# Side-chain swaps in a minibinder against an IraD/Gp25-like protein

The target was a bacterial IraD/Gp25-like domain-containing protein, or possibly one domain of it. Its site ran from a charged helical segment (E79, R80, D81) across strand residues (I85, R86, E109, I110) to the loop spanning L111 to P114, with R47 and S49 on another loop.

Target sequence: MSTDKLGRGLRFPPVTREGFGWVEGAAAVEQSIRAILLTEPGERIARPSFGVGLRRFLFAPNSLELRTQIRAAVTEALERDEARIRLEAVTVNTDPREATVLRIALRYEILGEPGAHNLVFPFYLNGGA

The binder, a 63-residue minibinder, met this surface with two helices and served as the first lead.

Starting sequence: SERERKLKHNKEFLEHLNNKIKSFQKQLKESSDGKRRADLKLRIKKHKENAEVVKRMIKALEQ

Modelled complex:
């Protein structure tokens, strides 16, 4: 297959998101990271290992062991499923105001964009929205 | 300095991508499960595509 402009992939007609829109650069990567965090393996038929699978941790006691397991699961999934980042750190800490909420904090760099990005994702052990 | 920061970043990112590709290729050689092999091939393809993008960014920054 010839190396035509399709391989360069920078121009996309934006499809306005009344359900989804074109999101560029760092925002697109963040949206992808959030999708990976929210996805259970098996939900994507063509990609059965895609996703972190956080539901398996619901209703577990908030222990150091749990937080370590979540950190490992998030790290593995992001390094597997999001090729546009170099993951620098994943930390999982208890929300200082709510013991049933974990803060999953990510620090990463993006392909072609120097500088660190940070994202904090709440995980509700009680199954909250 | 901005150009130099981008160049350093992209060279480090390329090395990272190449290391991931090698790791996935090793896992592919060691795997006999068809679904795992298909998933690894997809990951290798995606990382290789991104590596090519980074190579082009490096080339553009150098000249």
């Amino acid at each position: 297959m010839s190396t035509d402009k399709l391989g360069r992939g920078l121009r996309f007609p934006p499809v306005t998101r009344e359900g989804f829109g074109w999101v560029e650069g760092a925002a697109a990567v963040e949206q992808s990271i959030r999708a990976i965090l929210l996805t259970e393996p098996g939900e994507r038929i063509a990609r059965p290992s895609f996703g972190v699978g956080l539901r398996r941790f619901l209703f577990a006691p908030n222990s150091l062991e749990l937080r370590t397991q979540i950190r490992a699961a998030v790290t593995e999934a992001l390094e597997r499923d999001e090729a546009r980042i170099r993951l620098e750190a994943v930390t999982v800490n208890t929300d200082p105001r709510e013991a049933t909420v974990l803060r999953i904090a990510l620090r990463y760099e993006i392909l072609g964009e120097p500088g660190a990005h940070n994202l904090v994702f709440p995980f509700y052990l009680n199954g909250g929205a | 300095s901005e150009r130099e920061r981008k160049l350093k970043h992209n060279k480090e990112f390329l090395e990272h991508l190449n290391n991931k590709i090698k790791s996935f290729q090793k896992q592919l050689k060691e795997s006999s499960d068809g679904k795992r092999r298909a998933d690894l091939k997809l990951r290798i393809k995606k990382h290789k595509e991104n590596a090519e993008v980074v190579k082009r960014m490096i080339k553009a920054l150098e000249q």

All structures and binding effects described here were computed, and none has been tested by experiment.

## R43K

On the binder's second helix, R43 formed a salt bridge with target D81 and hydrogen bonds to S49 and the R80 backbone, while lying near the positive charges of target R47 and R80. With lysine, predicted affinity declined, and no reliable pose emerged. Lysine probably kept the repulsion while offering fewer hydrogen bonds.

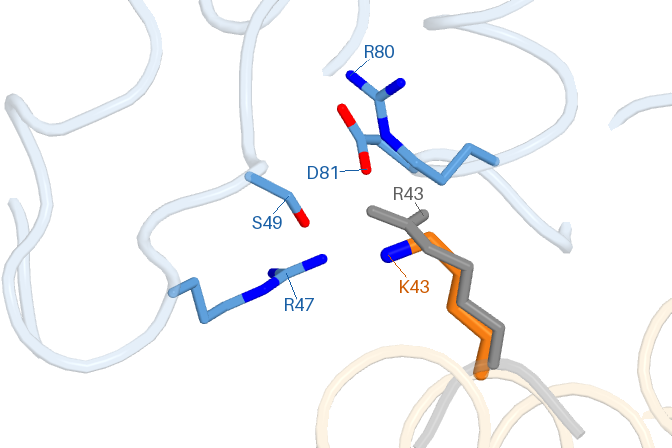
R43K beside target R47, S49, R80 and D81, with the old side chain gray, the new one orange and target residues blue. Here and below, any dashes link polar atoms that lie close in one sampled model; only those that persist from model to model count as bonds in the text.

## H16W and N50A

Binder H16, on the first helix, rested against target R86, and binder N50, on the second, against target L111. The pair improved predicted binding and became the current lead. W16 reached target E79 as well as R86, and A50 met target A83, although binder R43 lost its salt bridge. Either the broader ring or the smaller side chain may have helped.

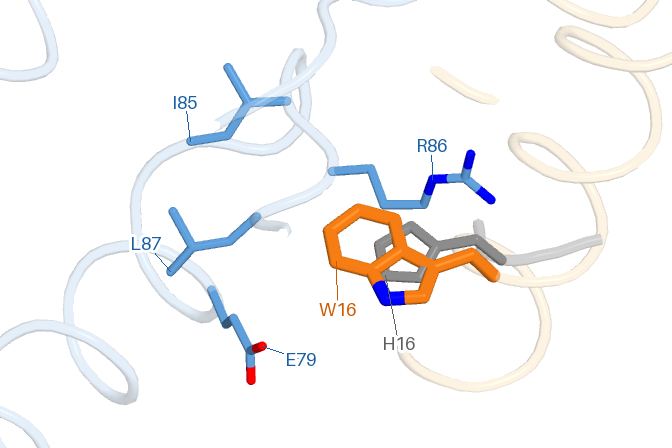
H16W near target E79, I85 and R86.

## N10T and H47I

In the current lead, binder N10 and H47 hydrogen-bonded to the target backbone at G112 and E79, respectively, and H47 also touched target A83. Under these swaps, the modelled interface became far weaker, with no dependable pose. Isoleucine cannot make a side-chain hydrogen bond and threonine has a shorter reach, so either could have been responsible.

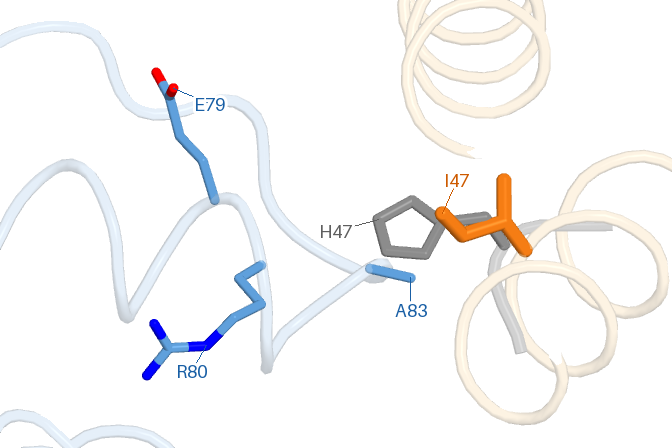
H47I overlaid on the earlier pose, with target E79, R80 and A83.

## H9N

Binder H9, on the first helix, hydrogen-bonded to target E109 and the I110 backbone and lay against G112, E113 and P114. Asparagine amounted to a large predicted loss, and the binder could not be placed reliably. A small amide probably could not replace a ring that both bonded and packed.

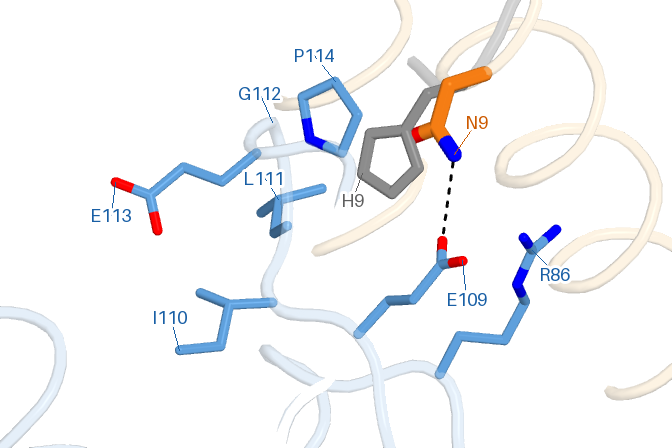
H9N beside target R86 and E109 through P114.

## N10L and R43Y

Binder N10 bonded to the backbone of target G112, while binder R43 bonded to target S49 and leaned on R80. This variant was predicted to bind far more weakly than the current lead. Its pose was uncertain, and although leucine gave up a hydrogen-bonding group, this comparison alone could not separate the swaps.

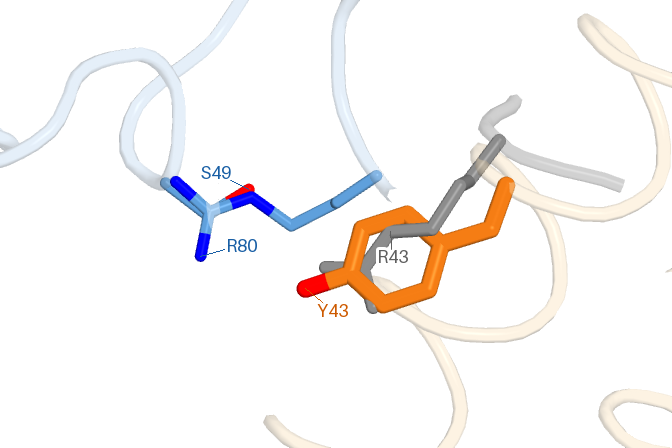
R43Y near target S49 and R80.

## R43Y

Here binder R43, bonded to target S49 and close to target R47 and R80, was replaced alone. Predicted affinity rose greatly, making this the current lead. Y43 lay against target R80, as binder F24 and H47 now did too. A neutral ring probably relieved repulsion while giving the target's arginine a flat surface to rest on. The contrast also implicated N10L in the preceding loss.

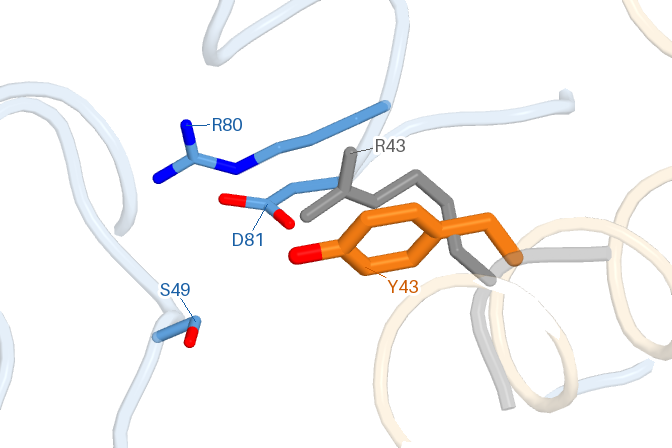
R43Y with target S49, R80 and D81.

## H9N alongside Y43

Binder H9 still engaged target E109, I110 and the adjoining loop when asparagine was tried again. The swap severely impaired predicted binding. N9 only grazed target R86, the binder shifted, and its N10 and K20 lost their bonds to the target backbone. The histidine therefore seemed to hold the first helix in register.

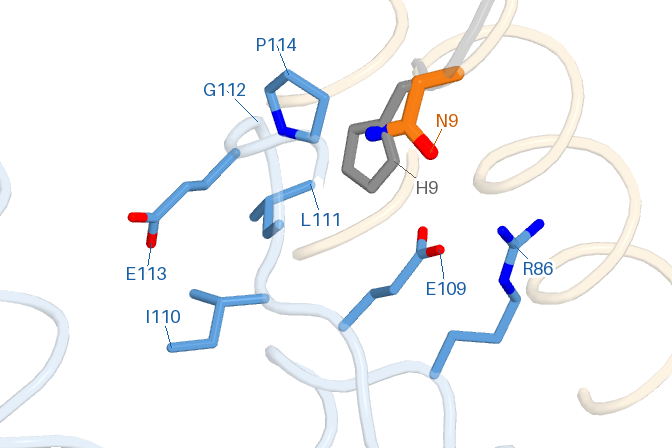
H9N with target R86, E109, I110 and P114.

## H9R and R56M

Binder H9 sat between target E109 and P114, whereas binder R56, on the second helix, scarcely reached target T16. With both replaced, the computed interface became far weaker and had no settled pose. Arginine may have been too long for the histidine's niche, although R56M was not tested separately.

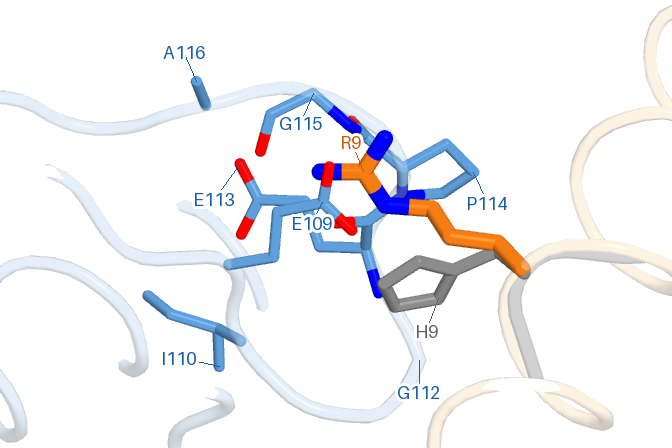
H9R overlaid on the earlier pose, with target E109, I110 and G112 through A116.

## F13I and D39S

Binder F13, on the first helix, contacted target R84, I85, R86, I110 and L111, and binder D39, on the second, hydrogen-bonded to target S49. The pair represented a large loss in the predictions, leaving no trustworthy pose. Branched isoleucine plausibly covered less of the patch than the flat ring, though serine may have contributed.

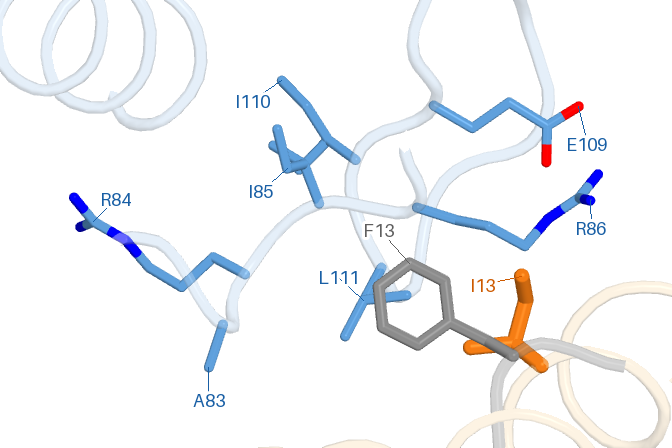
F13I among target R84, I85, R86, I110 and L111.

## W16H and K45R

Binder W16 lay against target E79 and R86, while binder K45, on the second helix, had no lasting target contact. This variant was predicted to bind more strongly and became the current lead. The restored H16 touched target R86 and hydrogen-bonded to the I85 backbone, and binder K20 gained packing against target E79. R45 found no steady partner. The new bond may have helped, but tryptophan had also appeared in a favorable pair, so neither ring was shown to be superior.

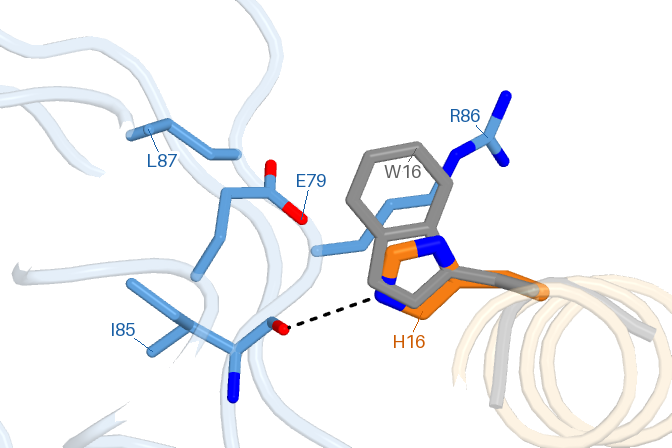
W16H near target E79, I85 and R86.

## H9K and N10L

Binder H9 and N10 together supplied hydrogen bonds to target E109, I110 and G112. Predicted affinity fell far below that of the current lead, and no credible pose was found. Lysine's charge might seem to suit target E109, but it apparently could not offset losing both the ring and the neighboring amide.

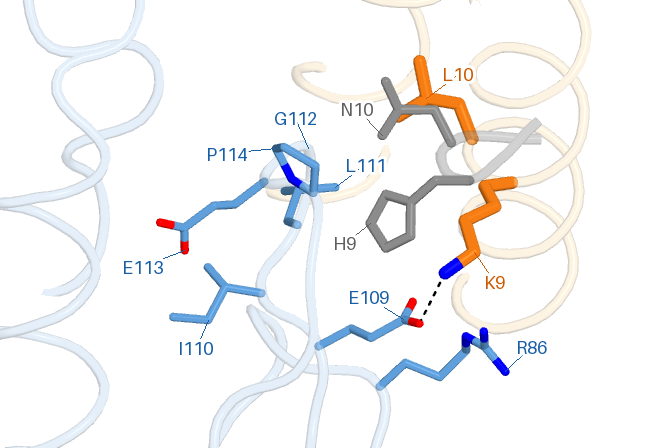
H9K and N10L beside target R86 and E109 through P114.

## H47K and V53E

On the second helix, binder H47 bonded to the backbone of target E79 and touched R80 and A83, while binder V53 just brushed target L111. These swaps greatly impaired modelled binding. K47 kept the backbone bond and the A83 contact but left R80, E53 pressed against L111, and binder N10 and K20 lost their bonds to the target backbone. A positive charge near arginine and a carboxylate against leucine were both plausible costs.

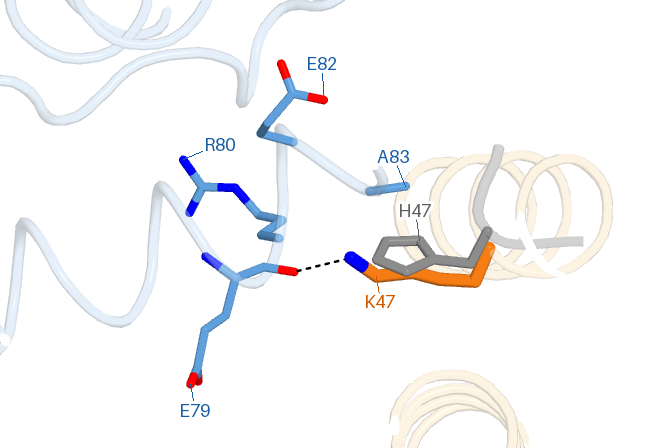
H47K with target E79, R80, E82 and A83.

## F13A and Y43I

Binder F13 covered the patch around target I85 and I110, and binder Y43 rested on target R80. Without these rings, the predicted interface became weaker. A13 touched only target L111, I43 met target R47 and R80, and the pose shifted. A new salt bridge from binder D39 to target R47 may have partly offset the lost aromatic packing.

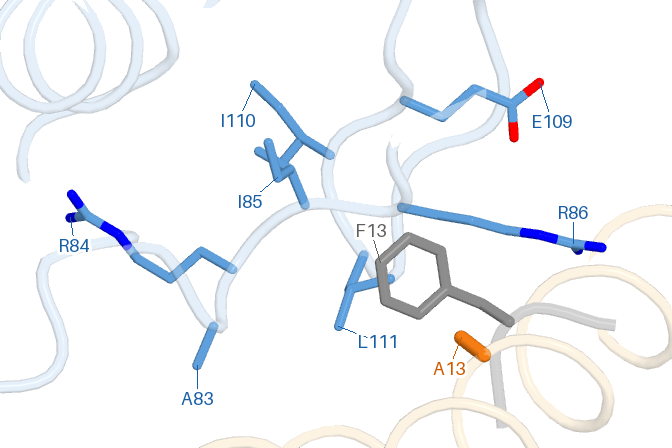
F13A among target R84, I85, R86, I110 and L111.

## H16Q and H47Y

Binder H16 and H47 hydrogen-bonded to the target backbone at I85 and E79, respectively. Replacing both was a large loss for predicted binding, with no reliable placement. Tyrosine may have been too long to preserve its bond, or glutamine too flexible.

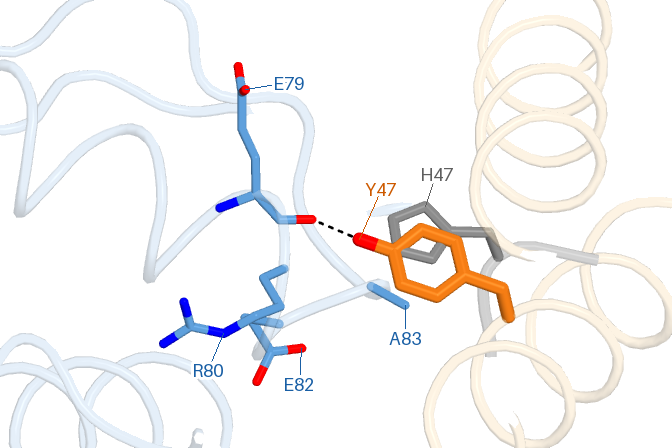
H47Y near target E79, R80, E82 and A83.

## K6R and D39A

Binder K6, early in the first helix, touched target P114, and binder D39 bonded to target S49. This variant was predicted to bind about as strongly as the current lead and was not adopted. R6 added a hydrogen bond to the backbone of target G112, while A39 barely reached S49. Either both changes mattered little or they cancelled.

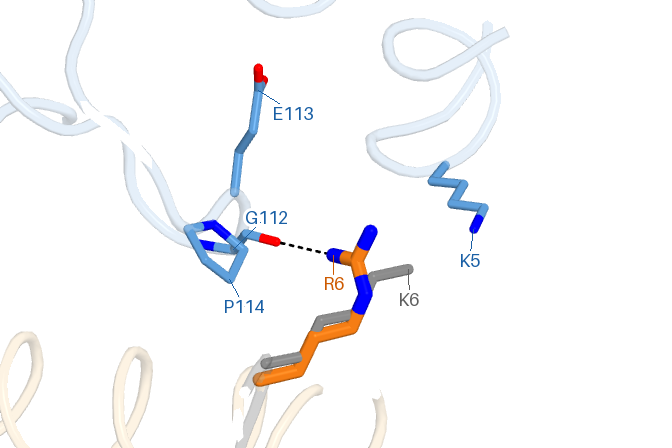
K6R with target K5, G112, E113 and P114.

## K6R and A50L

Binder K6 rested on target P114, and binder A50 on target A83. Predicted affinity dropped sharply. R6 again bonded to target G112 and L50 spread across target A83, R84 and L111, but binder N10 and H47 lost their bonds to the target backbone. Because K6R had been tolerated in another pairing, crowding by leucine was the likelier cause.

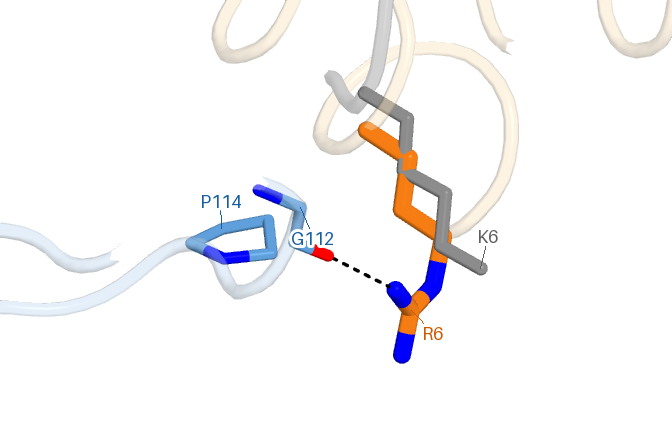
K6R beside target G112 and P114.

## The resulting design

The best design came from the W16H and K45R variant. It differed from the start by R43Y, K45R and N50A, and was predicted to bind far better, with a confidently modelled interface.

Final sequence: SERERKLKHNKEFLEHLNNKIKSFQKQLKESSDGKRRADLKLYIRKHKEAAEVVKRMIKALEQ

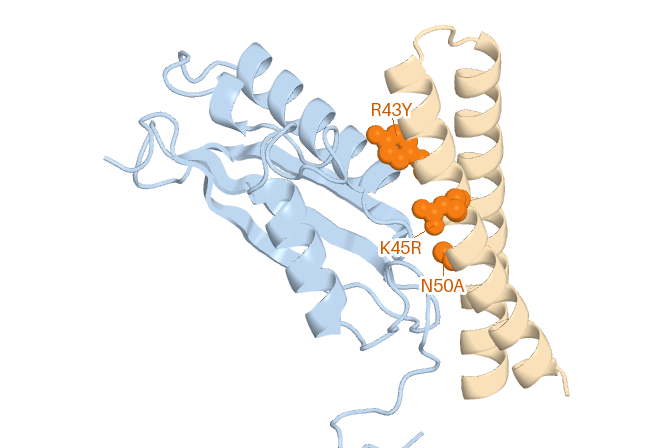
The final complex, with the target pale blue, the binder pale orange and side chains that differ from the start as orange spheres.

## What this target wants

The predictions favored compact polar side chains that reached the target's exposed backbone, most clearly binder H9, supported by N10 and H47. They also favored aromatic packing, with binder F13 across the target's strands and a neutral Y43 against target R80. Binder H16 beside target R86, binder K20 paired with target E79, and a small residue at binder position 50 completed the preferred arrangement, although their separate contributions were not established.

The predictions argued against replacing binder H9 or N10, or placing lysine at position 43. Paired swaps also cautioned against shrinking F13, exchanging H47, or adding bulk at 50 or negative charge at 53. Extra packing was not favored when it came at the expense of hydrogen bonds to the target backbone.